Interviewer: The target is the sulfurtransferase complex subunit TusB from Gammaproteobacteria: MTDANLYLIQASFDSTTTSLAQLNAMYAPQDSVVLMGDAVLHQHHPLCAQLDKIYVLENDAEILNGHLAKNVHPIDYAAFATLCLAHQRCISLK

The starting binder is an antibody Fv: VH: QITLKESGPTLVKPTQTLTLTCTVSGFSLSEHSVHWIRQPPGKALEWLGVIYSIGSTSYNAAFMSRLTITKDNSKNQVVLTMNNMDPVDTATYYCARLSYVDFEENYWGQGTLVTVSS VL: DIQMTQSPSSLSASVGDRVTITCKASQDIKKYVAWYQQKPGKAPKLLIYDASKRATGVPDRFSGSGYGTDFTFTISSLQPEDIATYFCQQDYDVPLTFGQGTKLEIK

Folding the sequences together gives this model.
């Protein structure tokens, strides 16, 4: 169990930039970030690119048609469940 | 107990197609990805590819023209097919459940040596 | 592809010695390096992930450090059972790539 936050970026395509600005204001180096749904289309946004690693679900990664940024890692549902259970706080930014 | 076990032929002639089966136990292929990695004798490990829990694949570009990975979730089997084998493909072949997140463990099969020779 | 260059290729040391092995990545891979132990005829065993975190059940004499391109793996006090080949591996980008290995022997 970790005290770090897990951030879930679940915003629509049009509102994801606002959610990333919120993330940037809250983010600490040990926190984890998952892009979900249409938010994955913003993987190259500067606020995403500065992160060491971003997770995306395998199903959502198919939207990217094999064009993953170097810091974007697809994870299976079991790994996602493990991330959620390992963090005391999961914060959804919609 | 989580296990992976590779099975298939140990000797293949040049130009033939290799088919290896990874049989898994203790976890669901619908929830976990499985990787194939090989190791030529005395050389570094080489990543071949992955089949994701959802069934899509990603292949090492060096092998992708002759490599196919498939699975059958209900049979707990992941299958590697590699066409046009050559003596340089002689290696121990592993299947593995690898994780890129903290808090998960990695699991490797015991490996199977495949020799490509006349 | 990201190349992992490991040194030395072989190493001989005495029981109780401190052993250090290095890996250099051809580009910035952040903290995303793993270290494996492989004994003859066996699959690799994960020792260290994310540069410095020990896998479950790994003795505390095994440690790692580094960030970016330069990484170090250390055995603080070599034991007889540590005879093996050790590999680094990057998991920052596909294809996953491995160092060529360091064969460790007890003299």
């Amino acid at each position: 169990m970790t005290d770090a936050n897990l951030y879930l970026i679940q915003a629509s395509f049009d509102s994801t930039t606002t959610s990333l600005a919120q993330l940037n204001a809250m983010y600490a180096p040990q926190d984890s970030v998952v892009l979900m749904g249409d938010a994955v289309l913003h993987q190259h946004h500067p606020l995403c690119a500065q992160l060491d690693k971003i997770y995306v679900l395998e199903n959502d990664a198919e939207i990217l048609n094999g064009h993953l940024a170097k810091n974007v890692h697809p994870i299976d549902y079991a790994a996602f469940a493990t991330l959620c259970l390992a963090h005391q706080r999961c914060i959804s930014l919609k | 107990q989580i296990t992976l076990k590779e099975s298939g032929p140990t000797l293949v002639k040049p130009t033939q197609t290799l088919t290896l089966t990874c049989t898994v136990s203790g976890f669901s292929l619908s929830e976990h990805s499985v990787h194939w990695i090989r190791q030529p004798p005395g050389k570094a490990l080489e990543w071949l590819g992955v089949i994701y829990s959802i069934g899509s694949t990603s292949y090492n570009a060096a092998f992708m023209s002759r490599l196919t990975i498939t699975k059958d979730n209900s049979k707990n089997q992941v299958v590697l097919t590699m066409n046009n084998m050559d003596p340089v493909d002689t290696a121990t072949y592993y299947c593995a459940r690898l994780s890129y997140v903290d808090f998960e463990e990695n699991y490797w099969g015991q490996g199977t040596l495949v020799t490509v020779s006349s | 592809d990201i190349q992992m260059t490991q040194s030395p290729s072989s190493l001989s040391a005495s029981v109780g010695d401190r052993v250090t092995i290095t890996c250099k990545a051809s580009q910035d891979i952040k903290k995303y390096v793993a270290w494996y132990q492989q004994k003859p005829g066996k699959a690799p065993k994960l020792l260290i992930y994310d540069a410095s975190k020990r896998a479950t059940g790994v003795p505390d004499r095994f440690s790692g450090s580094g960030y970016g391109t330069d990484f170090t793996f250390t055995i603080s006090s070599l034991q007889p059972e540590d005879i093996a080949t050790y590999f680094c591996q990057q998991d920052y980008d596909v294809p996953l790539t491995f160092g060529q290995g360091t064969k460790l022997e007890i003299k």

Where is the site?

Designer: It spans helical residues such as Glu58, Glu62, Ala79 and Leu83, strand residues Tyr55 and His73 to Ile75, and loops carrying Asp52, Lys53, Lys70 and Asp76. Target residues have no prefix; H: and L: mark the binder's heavy and light chains, each numbered sequentially. All structures and outcomes here are computed predictions, untested by experiment.

Interviewer: The starting design has no reliable pose, so its contacts are unknown. What's the binding verdict on H:Glu31Ile, H:Ser56Val and H:Val101Met, one in each heavy-chain CDR?

Designer: Unfavorable: weaker predicted binding. These more hydrophobic side chains yield no clear pose either, so contacts can't say why.

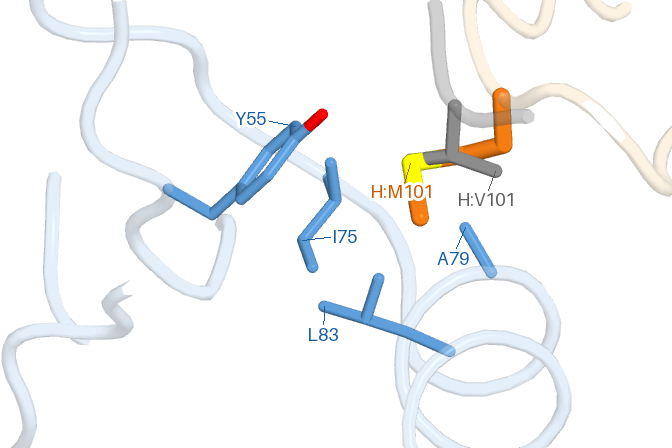
H:Val101Met near Tyr55, Ile75, Ala79 and Leu83, with the old side chain gray, the new one orange and target residues blue. Dashes in these pictures mark polar contacts in a single prediction; the discussion ignores those that don't recur across predictions.

Interviewer: What is the expected affinity change for H:Glu31Arg, H:Tyr52Val and L:Tyr92Arg?

Designer: A decrease. The variant loses two aromatic rings and gains positive charge, but without a dependable pose the cause stays open.

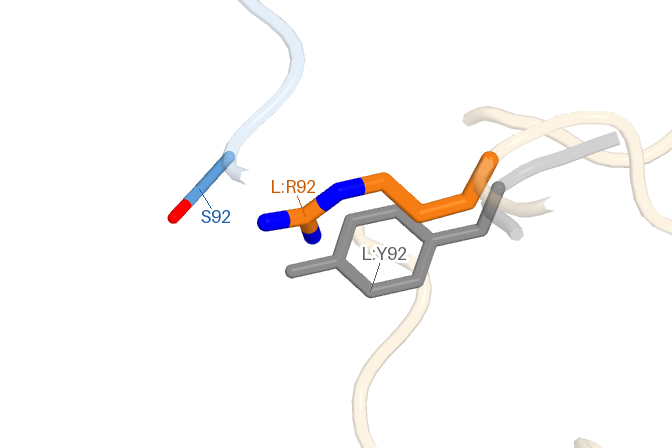
L:Tyr92Arg near target Ser92, with the old binder overlaid on the new pose.

Interviewer: Is the variant with H:Tyr52Phe, H:Phe103His and L:Asp93Ser going to bind worse?

Designer: Yes, it is predicted to, again with no trustworthy contacts to explain it. The starting design remains the running best.

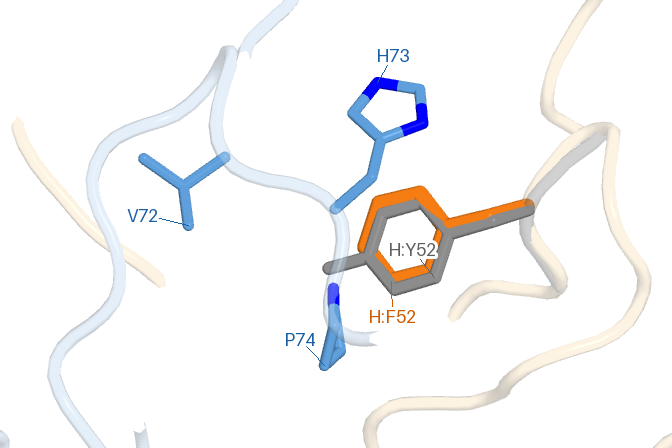
H:Tyr52Phe near Val72, His73 and Pro74, with the old binder overlaid on the new pose.

Interviewer: Should I prioritize H:Glu31Asp, H:Ser58Tyr and L:Tyr32Phe when choosing binders to make?

Designer: Yes; predicted binding rises, and this becomes the running best. A defined pose appears: L:Phe32 in CDR-L1 rests against Asp52 and Lys53, H:Asp31 grazes Asp76, Tyr77 and Ala78, and H:Tyr58 has no consistent partner. The phenyl ring's packing may help, but no mutation can be credited alone.

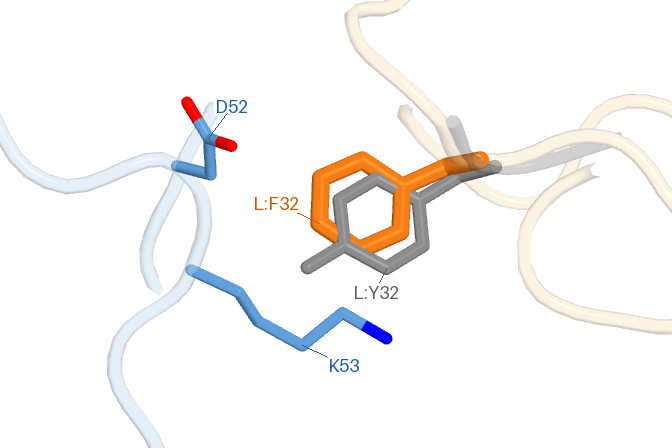
L:Tyr32Phe beside Asp52 and Lys53.

Interviewer: In that pose, H:Ile54 contacts Glu58, Asn59 and Glu62, H:Glu104 lies against Ala79 and Thr82 near Asp76, and L:Gln27 has no steady contact. What happens with H:Ile54Lys, H:Glu104Phe and L:Gln27Tyr?

Designer: Predicted binding deteriorates sharply, and the pose becomes uncertain. Lysine looks suited to the two glutamates, but isoleucine's packing may matter more than charge.

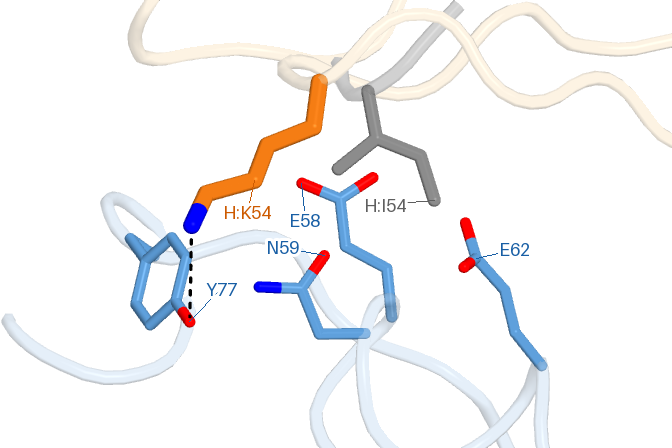
H:Ile54Lys near Glu58, Asn59, Glu62 and Tyr77.

Interviewer: H:His32 touches Ala78, H:Ser53 hydrogen-bonds to Glu58, and H:Tyr100 skims Lys53, Tyr55 and Pro74. What's the verdict on H:His32Leu, H:Ser53Pro and H:Tyr100Arg?

Designer: Unfavorable: much weaker predicted binding, with no settled pose. Proline has neither a hydroxyl nor a backbone NH, so it probably disrupts the bonds to Glu58.

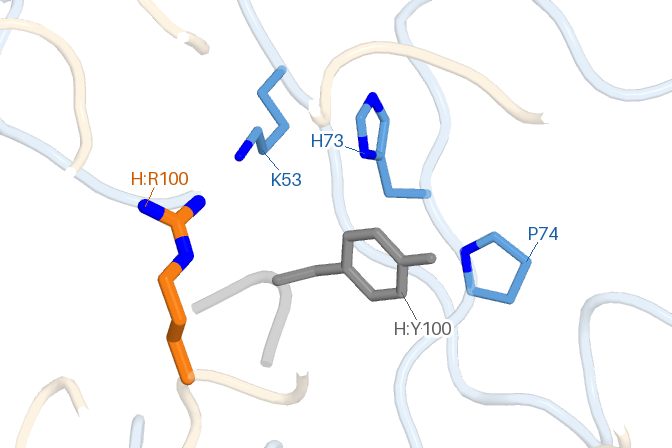
H:Tyr100Arg near Lys53, His73 and Pro74, with the variant overlaid on the earlier pose.

Interviewer: H:Tyr52 leans on Glu58, L:Lys30 on Asp52, and L:Tyr92 on Lys70. What affinity change is expected from H:Tyr52His, L:Lys30Asn and L:Tyr92Phe?

Designer: A large decrease, and the binder can't be placed reliably. Removing a positive charge beside Asp52 may contribute, as may either tyrosine's loss.

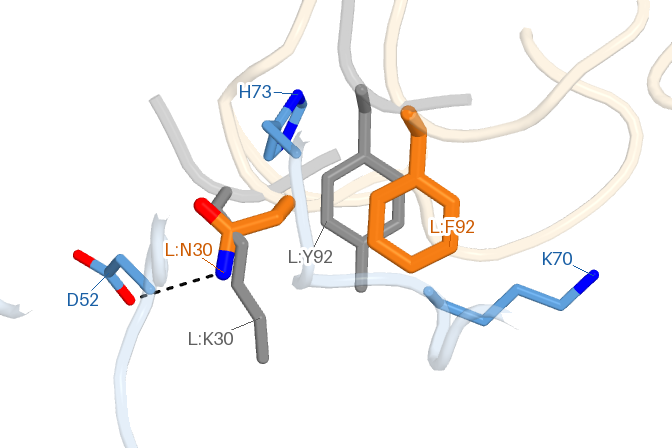
L:Tyr92Phe and L:Lys30Asn near Asp52, Lys70 and His73.

Interviewer: Take H:Tyr100Val, L:Lys30Tyr and L:Asp91Tyr. H:Tyr100 only skims the target, L:Lys30 meets Asp52, and L:Asp91 brushes His73. Will this bind worse?

Designer: Yes, far worse in the prediction, with no clear pose. Two bulky rings replacing charged light-chain residues may fit this polar patch poorly.

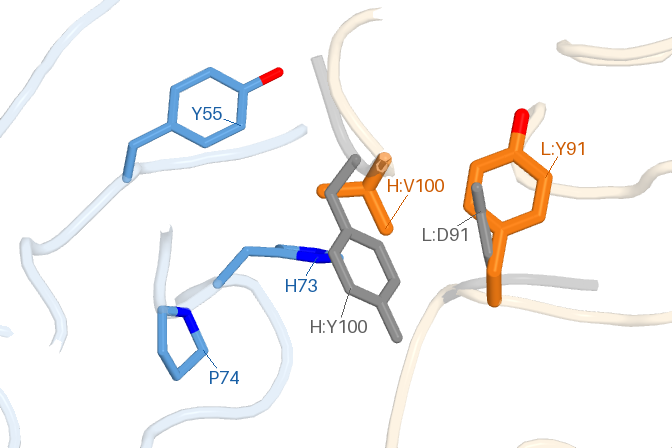
H:Tyr100Val and L:Asp91Tyr near Tyr55, His73 and Pro74.

Interviewer: H:Ser53Asn, H:Glu104Phe and L:Tyr92Asp alter residues facing Glu58, Ala79 and Lys70, respectively. Should I prioritize them?

Designer: No; predicted binding falls steeply and the pose is unresolved. Any relief of the repulsion between H:Glu104 and Asp76 seems outweighed, perhaps because asparagine can't reproduce serine's compact hydrogen bonding.

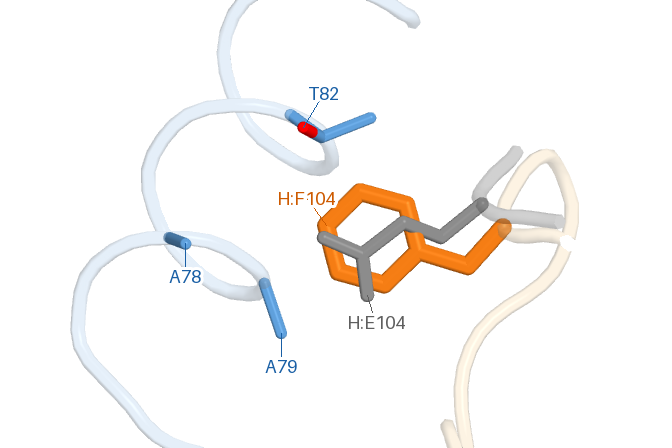
H:Glu104Phe beside Ala78, Ala79 and Thr82.

Interviewer: H:Val101 nestles among Tyr55, Ala79 and Leu83, while H:His32 meets Ala78 and H:Ser53 bonds to Glu58. What happens with H:His32Lys, H:Ser53Asn and H:Val101Met?

Designer: Binding is expected to deteriorate greatly, and no dependable pose remains. Long, flexible methionine may suit that hydrophobic patch less than valine, though H:Ser53 is also lost again.

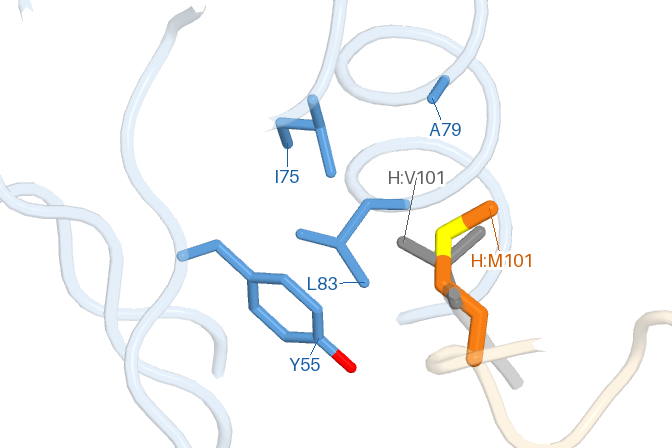
H:Val101Met among Tyr55, Ile75, Ala79 and Leu83.

Interviewer: What's the verdict on H:His32Lys, H:Tyr100Pro and H:Val101Ile, which change the Ala78 contact, the loosely touching tyrosine and that same valine?

Designer: Favorable: much stronger predicted binding, making this the running best. H:Pro100 sits against Ile75, H:Ile101 adds Thr82 to valine's contacts, and H:Lys32 only grazes Asp76 and Ala78. Elsewhere, L:Asp91 gains a salt bridge to Lys53, while Asp76 loses both a backbone hydrogen bond with H:Ser33 and its unfavorable closeness to H:Glu104. Proline may stiffen CDR-H3 in a fitting shape, though its effect isn't isolated.

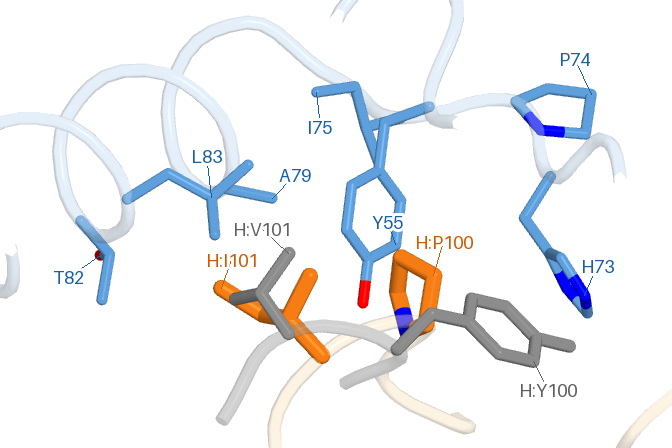
H:Val101Ile and H:Tyr100Pro near Tyr55, Ile75, Ala79, Thr82 and Leu83.

Interviewer: Now H:Tyr58 contacts Gly66 and Leu68, H:Ile101 occupies the hydrophobic patch, and L:Gln27 brushes Lys70. What change is expected from H:Tyr58Ser, H:Ile101Tyr and L:Gln27Tyr?

Designer: A large decrease in predicted affinity, without a reliable pose. Tyrosine is probably too big for the patch, and serine offers Leu68 little surface.

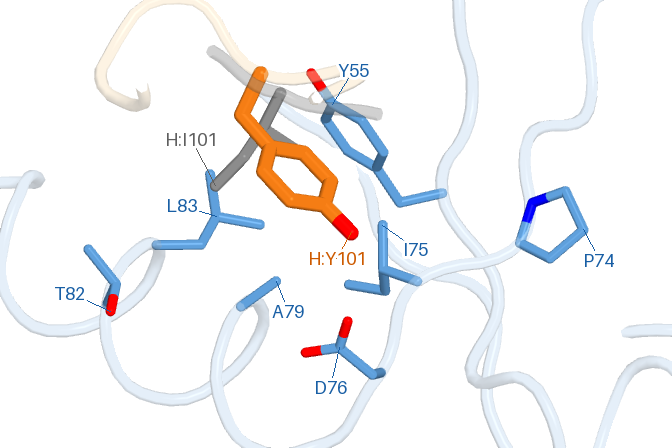
H:Ile101Tyr near Tyr55, Ile75, Ala79, Thr82 and Leu83.

Interviewer: H:Pro100Trp, H:Ile101Phe and L:Asp93Trp replace residues touching Ile75, the hydrophobic patch and Lys70. Is that variant going to bind worse?

Designer: Yes, modelled binding is far worse, and the placement uncertain. Large aromatics plausibly crowd a surface that proline and isoleucine already fit.

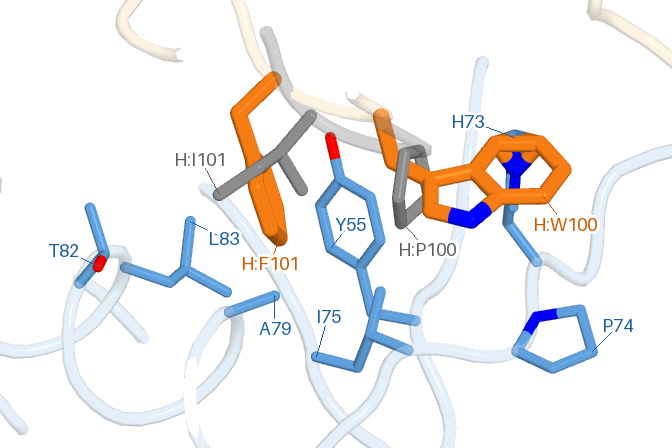
H:Ile101Phe and H:Pro100Trp near Tyr55, Pro74, Ile75, Ala79 and Leu83.

Interviewer: H:Tyr52 rests on Glu58 and Pro74, while H:Ser56 just reaches Glu62 and L:Gln27 just reaches Lys70. Should I prioritize H:Tyr52His, H:Ser56Lys and L:Gln27Asp?

Designer: No; predicted binding falls sharply. Histidine keeps tyrosine's partners, L:Asp27 forms a salt bridge with Lys70, and H:Ser33 gains hydrogen bonds. However, H:Lys56 finds no steady partner, H:Tyr58 loses Gly66 and H:Ile101 loses Thr82. The polar gains may not repay the lost packing, but the contacts don't fully explain so large a drop.

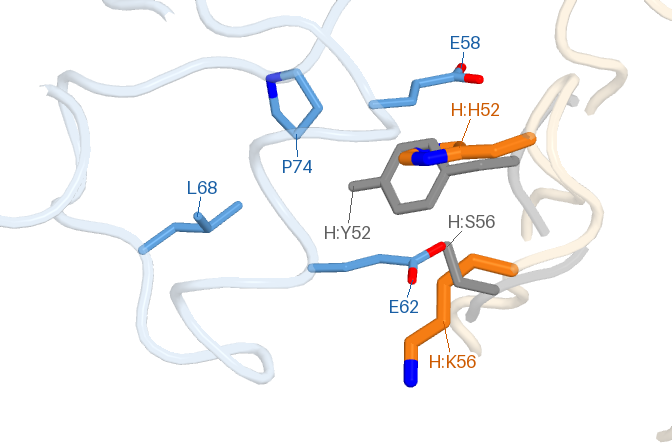
H:Tyr52His and H:Ser56Lys near Glu58, Glu62, Leu68 and Pro74.

Interviewer: H:Tyr58 lies on Gly66 and Leu68, H:Ile101 in its patch, and L:Phe32 on Asp52 and Lys53. What happens with H:Tyr58Arg, H:Ile101Val and L:Phe32Arg?

Designer: Predicted binding improves, and this becomes the running best. L:Arg32 keeps both neighbors and adds a salt bridge to Asp52, which may outweigh its closeness to positive Lys53. H:Arg58 retains Leu68, and H:Val101 keeps all of isoleucine's partners. L:Lys30 also reaches Gln50, L:Lys31 reaches Asp52, and L:Asp91 gains a backbone hydrogen bond to His73.

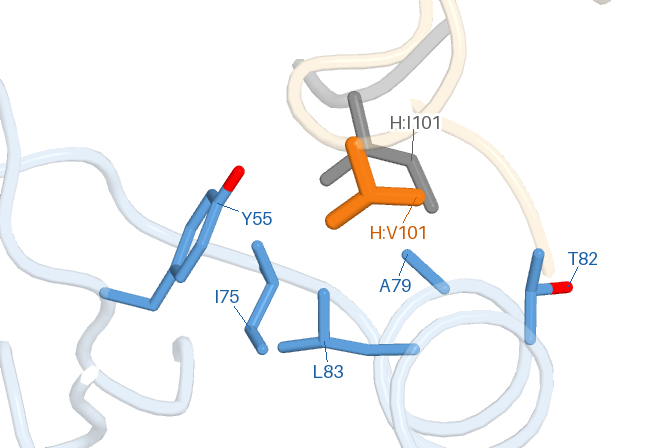
H:Ile101Val among Tyr55, Ile75, Ala79, Thr82 and Leu83.

Interviewer: H:Arg58 touches Leu68, and H:Pro100 now has backbone hydrogen bonds to Lys53 and Tyr55. L:Tyr92 has one to His73 and contacts Asp52, Lys70 and Asn71. What's the verdict on H:Arg58Ser, H:Pro100Tyr and L:Tyr92Phe?

Designer: Unfavorable: much weaker predicted binding and no definite pose. That fits proline shaping the loop, although losing the arginine or the L:Tyr92 hydroxyl could also matter.

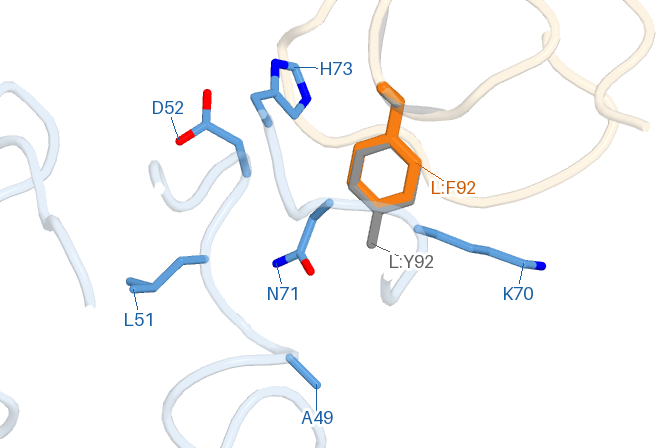
L:Tyr92Phe near Asp52, Lys70, Asn71 and His73, with the variant overlaid on the earlier pose.

Interviewer: H:Asp31 grazes Asp76 and Ala78, H:Tyr52 meets Glu58 and Pro74, and H:Ile54 lies across Glu58, Asn59 and Glu62. What affinity change is expected from H:Asp31Thr, H:Tyr52Phe and H:Ile54Asn?

Designer: A decrease. Threonine and phenylalanine keep the old contacts, while H:Asn54 trades packing against Asn59 and Glu62 for hydrogen bonds. Those bonds compete with water and may be worth less than isoleucine's fit.

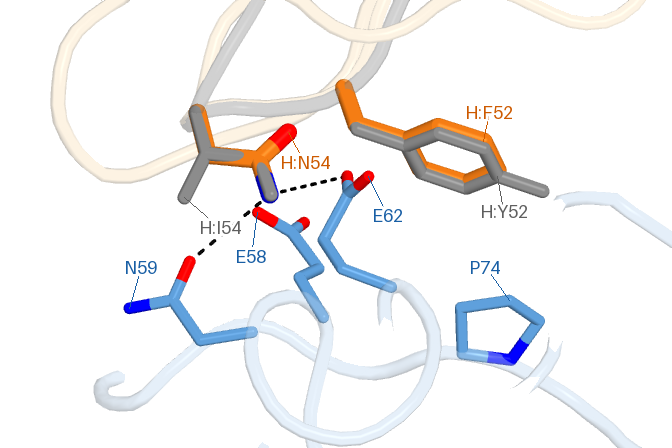
H:Ile54Asn and H:Tyr52Phe near Glu58, Asn59, Glu62 and Pro74.

Interviewer: H:Ser53 bonds to Glu58, and both L:Tyr92 and L:Asp93 contact Lys70. Will H:Ser53Arg, L:Tyr92Lys and L:Asp93Glu make binding worse?

Designer: Yes, far worse by prediction, with no reliable pose. Arginine complements Glu58 in charge but probably can't fit where serine does, and L:Lys92 may repel Lys70.

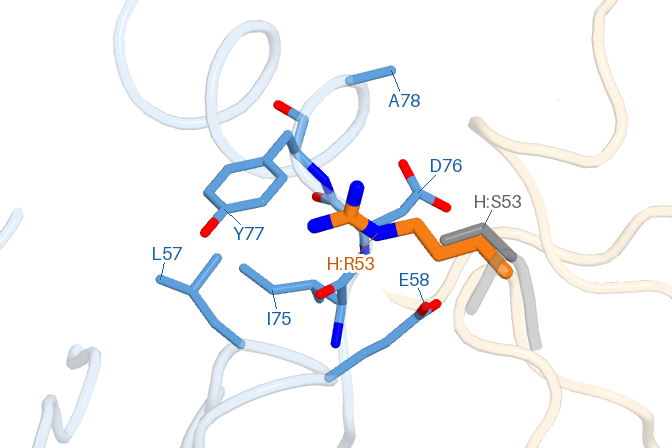
H:Ser53Arg near Leu57, Glu58, Asp76 and Tyr77, with the variant overlaid on the earlier pose.

Interviewer: Which design is best overall?

Designer: The one carrying H:Glu31Asp, H:His32Lys, H:Ser58Arg, H:Tyr100Pro and L:Tyr32Arg. It has a confidently modelled interface and is predicted to bind far better than the start: VH: QITLKESGPTLVKPTQTLTLTCTVSGFSLSDKSVHWIRQPPGKALEWLGVIYSIGSTRYNAAFMSRLTITKDNSKNQVVLTMNNMDPVDTATYYCARLSPVDFEENYWGQGTLVTVSS VL: DIQMTQSPSSLSASVGDRVTITCKASQDIKKRVAWYQQKPGKAPKLLIYDASKRATGVPDRFSGSGYGTDFTFTISSLQPEDIATYFCQQDYDVPLTFGQGTKLEIK

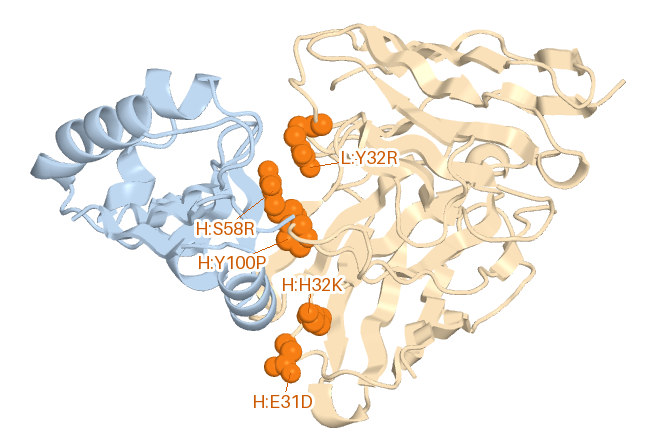
The final complex, with the target pale blue, the binder pale orange and side chains that differ from the start as orange spheres.

Interviewer: So what does this target want from a binder?

Designer: In CDR-H3, the predictions favor H:Pro100 against Ile75, followed by valine or isoleucine at H:101 among Tyr55, Ala79, Thr82 and Leu83. In CDR-H2, they favor aromatic H:Tyr52, small hydrogen-bonding H:Ser53 and hydrophobic H:Ile54 around Glu58. On the light chain, they favor positive residues around Asp52, notably L:Lys30 and L:Arg32, with L:Tyr92 beside Lys70, Asn71 and His73.

They disfavor methionine or aromatics at H:101, bulky replacements for H:Pro100, substitutions at H:Ser53 or L:Tyr92, and trading H:Ile54's packing for charge or hydrogen bonds. Because the mutations all come in groups, each of these preferences is an inference.